# Reading a nanobody interface on Ribonuclease D

The target is Ribonuclease D from Bacteroidota, possibly a single domain of it. The site combines helices, strands and loops, and the binder is a 123-residue nanobody.

Target sequence: MTKQKLFKKTNKDFIASLPRFLYDGPIEIIDQKDAAETTVQKLLQAGGILGFDTETRPSFKRGEGHKVALLQIADKEKCYLFRLSKTGLTDGLTALLSNPEILKIGLSLRDDLSALRKRRNFEPKNCLDLQNLVRRLGIEDMSLQKLYANVFGQRISKKTRLTNWEAPELTENQQRYAATDAVACIRLYERLMALSASGNYELLIPDDETQQTPSTVQAASEKNDKTNH

Starting nanobody: QVQLQESGGGLVQAGSSLRLACAATGSLSNIERLGWYRQAPGKQRGMVAIIWGVFYMYYADSVKGRFTISRDNAKNTVYLQMNSLKPEDTATYYCHAREKQEPGRKTPPKHYWGQGTQVTVSS

This is the structural model for those sequences.
Amino acid sequence: MTKQKLFKKTNKDFIASLPRFLYDGPIEIIDQKDAAETTVQKLLQAGGILGFDTETRPSFKRGEGHKVALLQIADKEKCYLFRLSKTGLTDGLTALLSNPEILKIGLSLRDDLSALRKRRNFEPKNCLDLQNLVRRLGIEDMSLQKLYANVFGQRISKKTRLTNWEAPELTENQQRYAATDAVACIRLYERLMALSASGNYELLIPDDETQQTPSTVQAASEKNDKTNH
Amino acid sequence: QVQLQESGGGLVQAGSSLRLACAATGSLSNIERLGWYRQAPGKQRGMVAIIWGVFYMYYADSVKGRFTISRDNAKNTVYLQMNSLKPEDTATYYCHAREKQEPGRKTPPKHYWGQGTQVTVSS
């Protein structure tokens, strides 16, 4: 049984050398209330596990604050982009986020949930922060970019982060960027859960003090890509 | 096909402990989550505890801190440890399993239920 090799702590220089990950699967834009309610009913009926993230238009001036503009929800098939700047946080969306039988997975969830609750008060239930999951495995990485690089050997880009998420139409790049983080959350959950169940992984000692771990670079890239297809 | 069989129910005094067991037959490889539900007379069936995968657990507020769900993969068994039992915990307890959601699937994920085991907590 071949063990996947993971870094206890991922080096920034390693990340820079990796091929880019940008989600290229199906995306559905939801910008009307009735479509949002219909979509939520489908997600509630399917149930299960959802990755999620949010985007807010950046503020560059004093006194300027923006409400969360986009709620991204990914299942195992596609990513839904709910344009909250056009629909608000609907009754269906709050019911989904408050459903204790649906697992919502994100990273640093407190900020995303706080931003959503500024639009409308609700009680989130069954929301798992990936940071809590990775601690169980002994991984010290806390950012999505480091985690995805460690586990999958791919680099998530941040280039589109500071764009106008309230624009009348989202560009293809905005759509792909927004979907990537939500999709990454569910993919990381599934892989990390499987590794925890099997014990089929090995933590490598950080090399930032020694600067010499050729086997760590090779093992992380090769095994992650080959064993999960 | 998954089949679920509960055991370990009974009549106990308030403040006591019980451990429920749910033995599964069949493969759990296509199961996304396992859990315990309960139904008191005249009430709707409600979630008690769910285990997702091997170690993520979520509990109803009414049982948090008192009940613990766990899983023994070698025995293909899910447990519910119930401590500090209250009369309000009196119910039929059901074991539940739910299939994984799969990309492109046209049918809803299947649910599997046990027959139930009675827990009665007297004051």

Residues are numbered sequentially along each chain, not by an antibody scheme. Every structure and binding effect here is a computed estimate, presumably reasonable but never measured. Each candidate makes replacements in the template, the best design so far, and is compared with it.

## CDR2 and the neighbouring CDR3

Q: What do Y58->T in CDR2 and P103->A in CDR3 do together?

A: Predicted binding is stronger, and this candidate becomes the template. Y58 lies against target P100, K125 and N126. The smaller threonine leaves K125 but adds a hydrogen bond to N126, a plausible source of the gain. Binder position 103 only grazes target K76 and E77 either way, and binder E32 loses its salt bridge to K76. Neither replacement is tested alone.

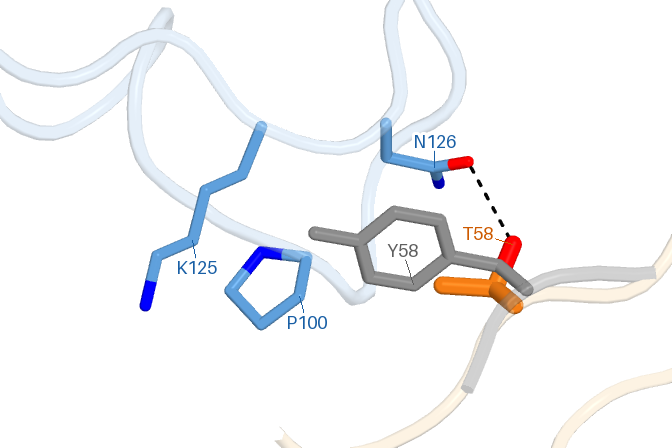
Y58->T beside target P100, K125 and N126, with the old side chain gray, the new one orange and target residues blue. These views use one predicted model apiece and draw its polar contacts as dashes; the text follows the consensus of the predictions, so the two can differ.

Q: How do W52->T, G53->L and V54->I fare in CDR2?

A: Predicted binding is far weaker, so the template stays. W52 covers target G48, I49, E101 and L103, G53 skims Y189 and M193, and V54 rests on A197. The candidate has no reliable pose. Threonine probably cannot fill the space of a tryptophan, and leucine may crowd the spot glycine occupies.

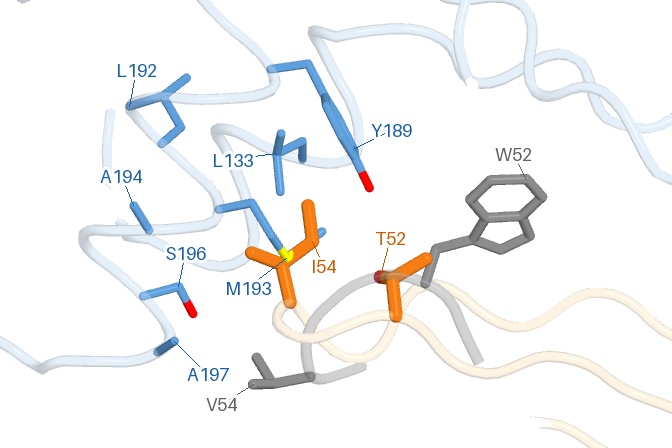
V54->I and W52->T, overlaid on the template's pose near target L133, Y189, M193 and A197.

Q: What follows from V54->T and Y56->S in CDR2, with R98->Y in CDR3?

A: The candidate is dropped, with much weaker predicted binding. In the template, V54 touches target A197, Y56 packs against L103 and L128 and hydrogen-bonds to N126, and R98 bonds to the A46 backbone. Now the nanobody sits differently: S56 meets target K3 and K5, Y98 meets F14, and T54 has no stable partner. Losing several anchors at once may explain the move.

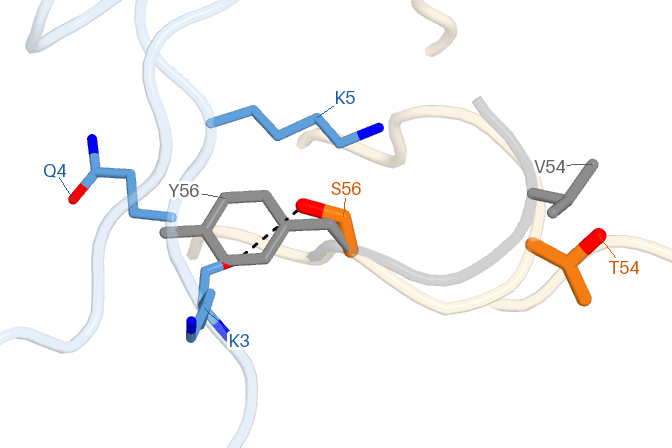
Y56->S and V54->T, with the binders superimposed near target K3, Q4 and K5.

Q: What about Q101->D alone, in CDR3?

A: It strengthens predicted binding and is carried forward. Binder Q101 lies against target K76 and makes a backbone hydrogen bond to it. Aspartate keeps the packing without that bond, while binder R98 settles against target G47. A negative charge near lysine may help, although no salt bridge is modelled.

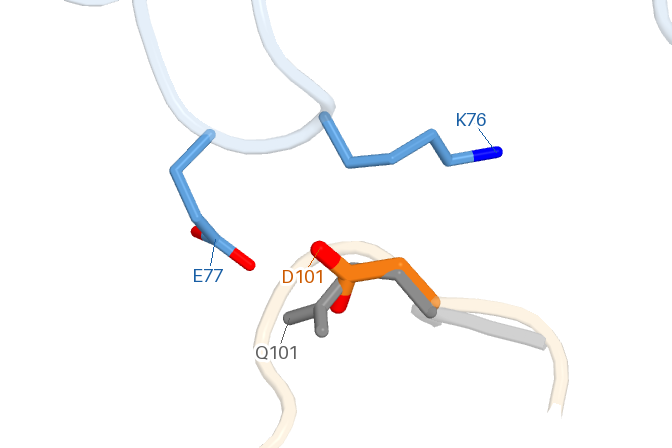
Q101->D near target K76 and E77.

Q: Where do G53->L and Y56->E in CDR2, plus R98->I in CDR3, lead?

A: To far weaker predicted binding, and the template stands. Y56 packs against target L103 and L128, R98 holds A46 and G47, and G53 lies just beside Y189 and M193. No dependable pose remains. Glutamate is probably a poor partner for two leucines, and isoleucine has no side-chain hydrogen-bond donor, but the three effects cannot be separated.

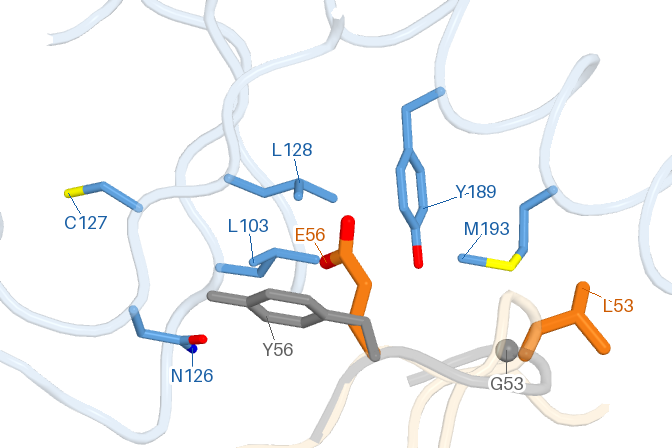
Y56->E and G53->L, overlaid on the template's pose near target L103, L128, Y189 and M193.

Q: How does F55->A in CDR2 perform alongside E102->D in CDR3?

A: Predicted binding weakens sharply, and both are discarded. The F55 ring lies on target helix residues L133, R136 and M193, whereas alanine only brushes the last two. Binder position 102 loses its faint contact with target K76 and E77. Binder R105 gains salt bridges to target D75 and E77, but the R98 packing on target G47 and the G104 backbone bond to target E77 disappear. The missing ring is the likeliest cause, though it is not isolated.

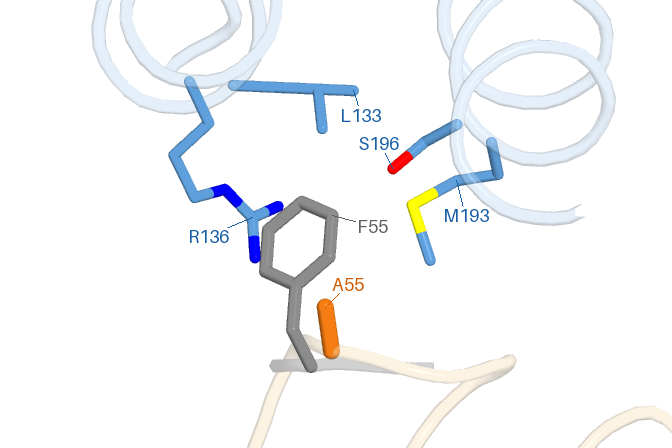
F55->A beside target L133, R136, M193 and S196.

## CDR1 and the flanks of the site

Q: What is the effect of S29->N in CDR1?

A: Predicted binding is essentially unchanged, so the template keeps serine. Neither residue makes a lasting contact with the target, which probably explains the indifference.

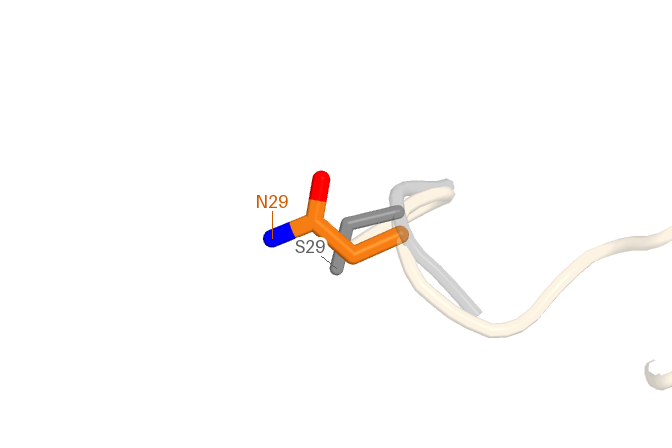
S29->N, with no target residue close enough to draw.

Q: What happens with V54->F in CDR2 and R98->Q in CDR3?

A: Binding is predicted to be much weaker, and neither is kept. V54 sits against target A197, while R98 bonds to the A46 backbone and packs against G47. The candidate cannot be placed with confidence. Phenylalanine may be too bulky beside the helix, or glutamine too short to reach A46.

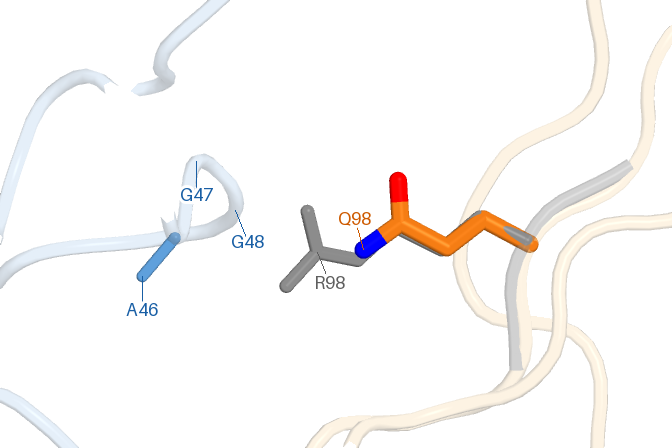
R98->Q, overlaid on the template's pose near target A46, G47 and G48.

Q: How does E102->I in CDR3 compare?

A: Predicted binding stays about level, and the template is retained. The binder's glutamate grazes target K76 and E77, and isoleucine grazes only E77. Exchanging a charge for a hydrophobic group seems to matter little at this edge.

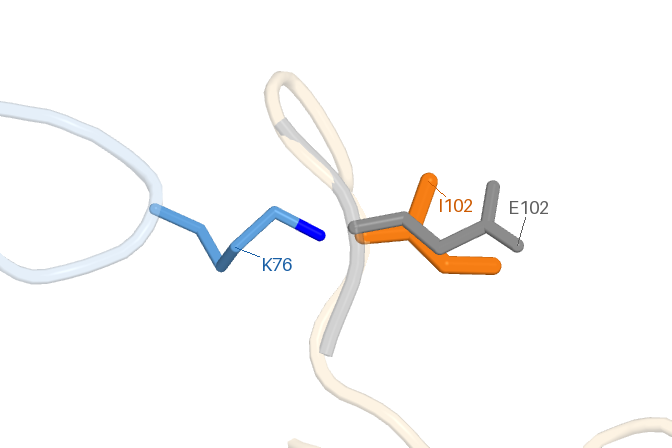
E102->I near target K76.

Q: What comes of L34->V in CDR1, with V54->P and M57->V in CDR2?

A: Stronger predicted binding makes this the new template. V54 touches only target A197, while proline also reaches M193. Binder Y56 regains its hydrogen bond to target N126, absent from the previous template. Proline's compact ring may suit the helix surface and steady the loop. Binder positions 34 and 57 have no stable target contact before or after, but could contribute indirectly.

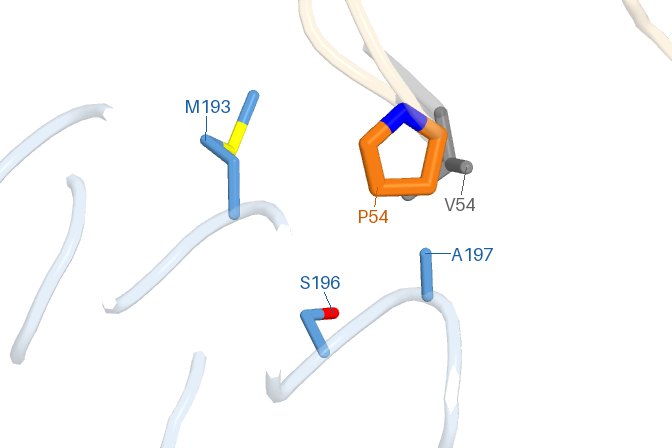
V54->P beside target M193, S196 and A197.

## Around target N126 and the strands

Q: What if P54->V and T58->Y in CDR2 and A103->P in CDR3 restore the starting residues?

A: Predicted binding is weaker, so the template holds. Valine loses target M193. Tyrosine adds packing on target P100 and K125 but gives up the hydrogen bond to N126. Binder P103 now presses on target K76, and binder R33 gains a bond to the G47 backbone. These extra contacts apparently do not offset the losses.

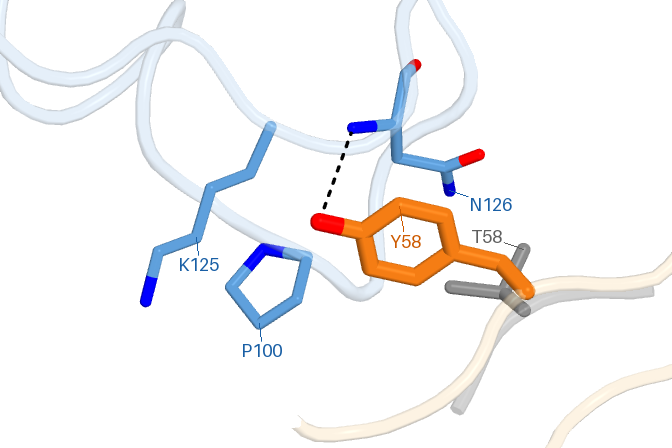
T58->Y beside target P100, K125 and N126.

Q: How do Y56->F in CDR2 and E102->Y in CDR3 turn out?

A: The pair gives weaker predicted binding and is set aside. Phenylalanine keeps the packing on target L103 and L128 but lacks the hydroxyl that bonds to N126. Binder position 102 remains marginal, going from brushing target E77 to brushing K76 too. Since isoleucine is tolerated there, the lost hydroxyl is the more likely explanation.

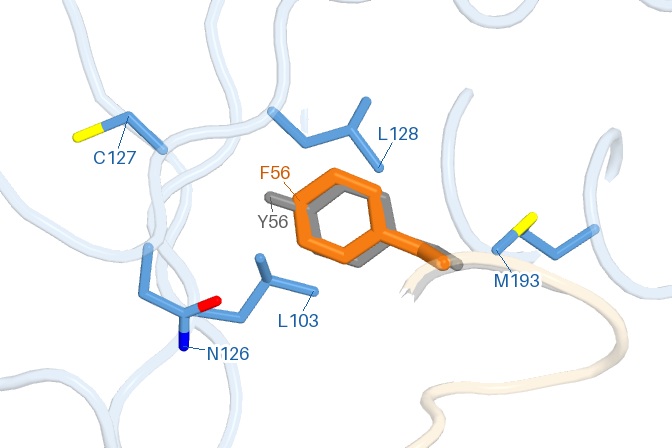
Y56->F near target L103, N126, C127 and L128.

Q: What do G53->D and Y56->G do in CDR2?

A: They leave predicted binding far weaker and are not adopted. G53 skims target Y189, and Y56 engages L103, L128 and N126. No trustworthy pose emerges. Glycine at 56 removes both ring and hydroxyl, while aspartate at 53 may force a charge into a tight space.

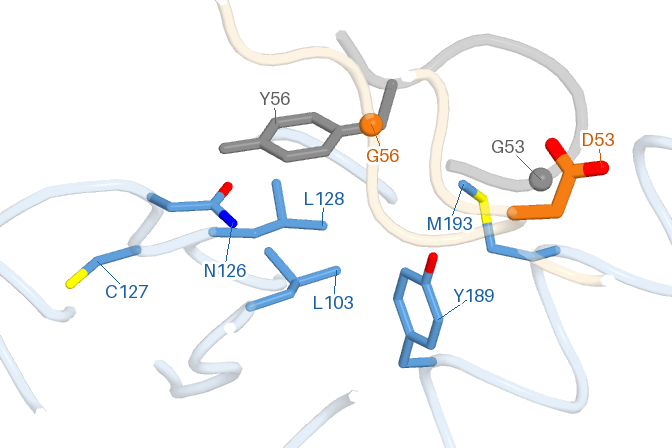
Y56->G and G53->D, overlaid on the template's pose near target L103, N126, L128 and Y189.

## Around target I49 and E101

Q: What results from E32->M in CDR1, with W52->D and Y56->F in CDR2?

A: Much weaker binding is predicted, and the template remains. E32 touches target I49, W52 spans I49, E101, I102 and L103, and Y56 meets L103, L128 and N126. The candidate's placement is uncertain. Aspartate at 52 is the main suspect, since it would face hydrophobic residues and the like-charged target E101.

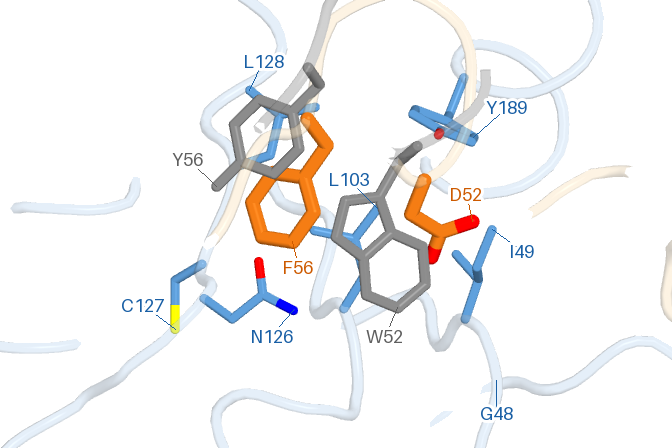
W52->D and Y56->F, overlaid on the template's pose near target I49, L103, N126 and L128.

Q: How does R33->N in CDR1 fare with G104->K and R105->H in CDR3?

A: Predicted binding falls a long way, and the candidate is rejected. R33 hydrogen-bonds to the backbone of target E101, the G104 backbone bonds to target E77, and R105 grazes E77. No convincing pose is found. Asparagine may lack the reach, or lysine may disturb a loop shape that glycine permits.

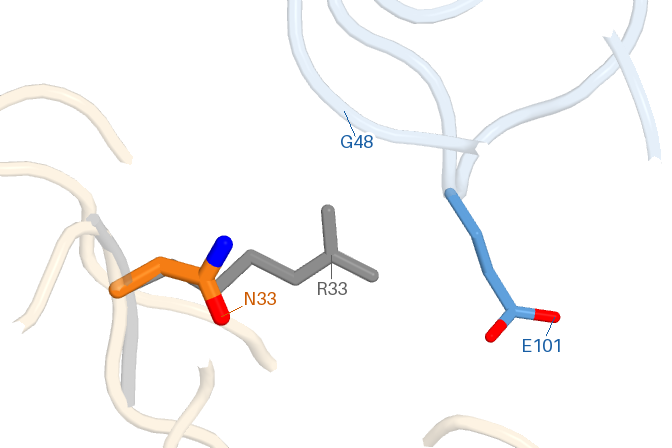
R33->N, overlaid on the template's pose near target G48 and E101.

Q: What does W52->L in CDR2 do on its own?

A: Predicted binding is far weaker, and tryptophan stays. Its broad ring covers target I49, E101, I102 and L103, while the leucine variant has no reliable pose. This isolated replacement suggests that hydrophobicity alone is not enough, and that size and flat shape matter.

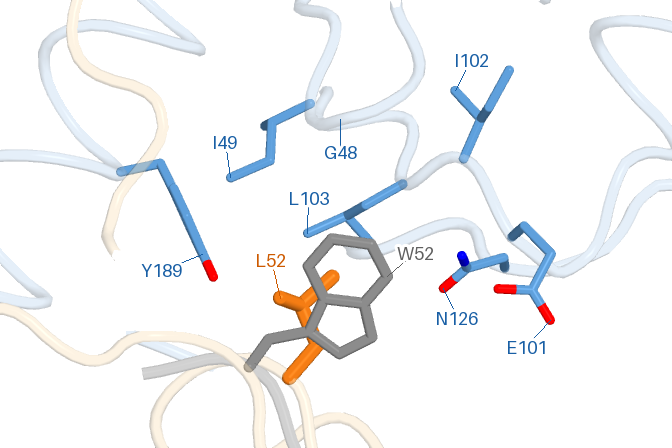
W52->L near target I49, E101, I102 and L103.

## The whole interface

The best design carries L34->V, V54->P, M57->V, Y58->T, Q101->D and P103->A. Its predicted binding is far stronger than the starting design's, and its interface is modelled with confidence.

Final sequence: QVQLQESGGGLVQAGSSLRLACAATGSLSNIERVGWYRQAPGKQRGMVAIIWGPFYVTYADSVKGRFTISRDNAKNTVYLQMNSLKPEDTATYYCHAREKDEAGRKTPPKHYWGQGTQVTVSS

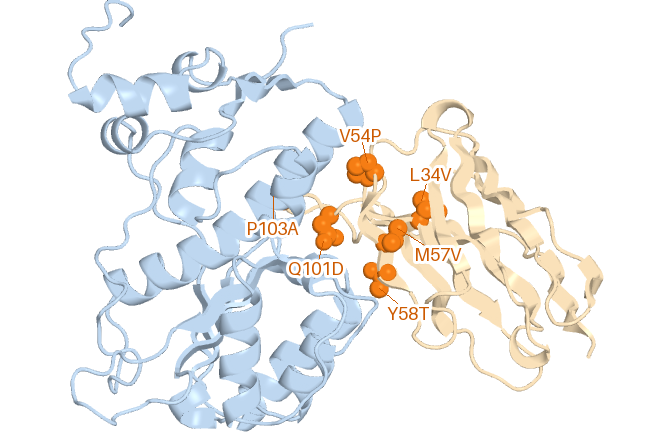
The final complex, with the target pale blue, the binder pale orange and side chains that differ from the start as orange spheres.

The predictions favor an aromatic core in CDR2. The clearest case is binder W52 over target I49 and E101 to L103. Combined replacements also support F55 against target L133, R136 and M193, and Y56 against L103 and L128, with its hydroxyl bonded to N126. Compact residues appear to suit the neighbouring binder positions: glycine at 53, proline at 54 beside the helix, and threonine at 58 as another partner for N126.

Around this core, the favored design keeps binder R33 and R98 bonded to the target backbone, D101 beside target K76, and G104 bonded to target E77. Framework Y37 hydrogen-bonds to target E101 and framework D61 forms a salt bridge with target K125, though neither is varied. Binder positions 29 and 102 each tolerate a single replacement without gain. The predictions argue against shrinking the aromatic rings, placing acidic side chains against the hydrophobic strands, crowding positions 53 and 54, or giving up the hydrogen bonds to N126.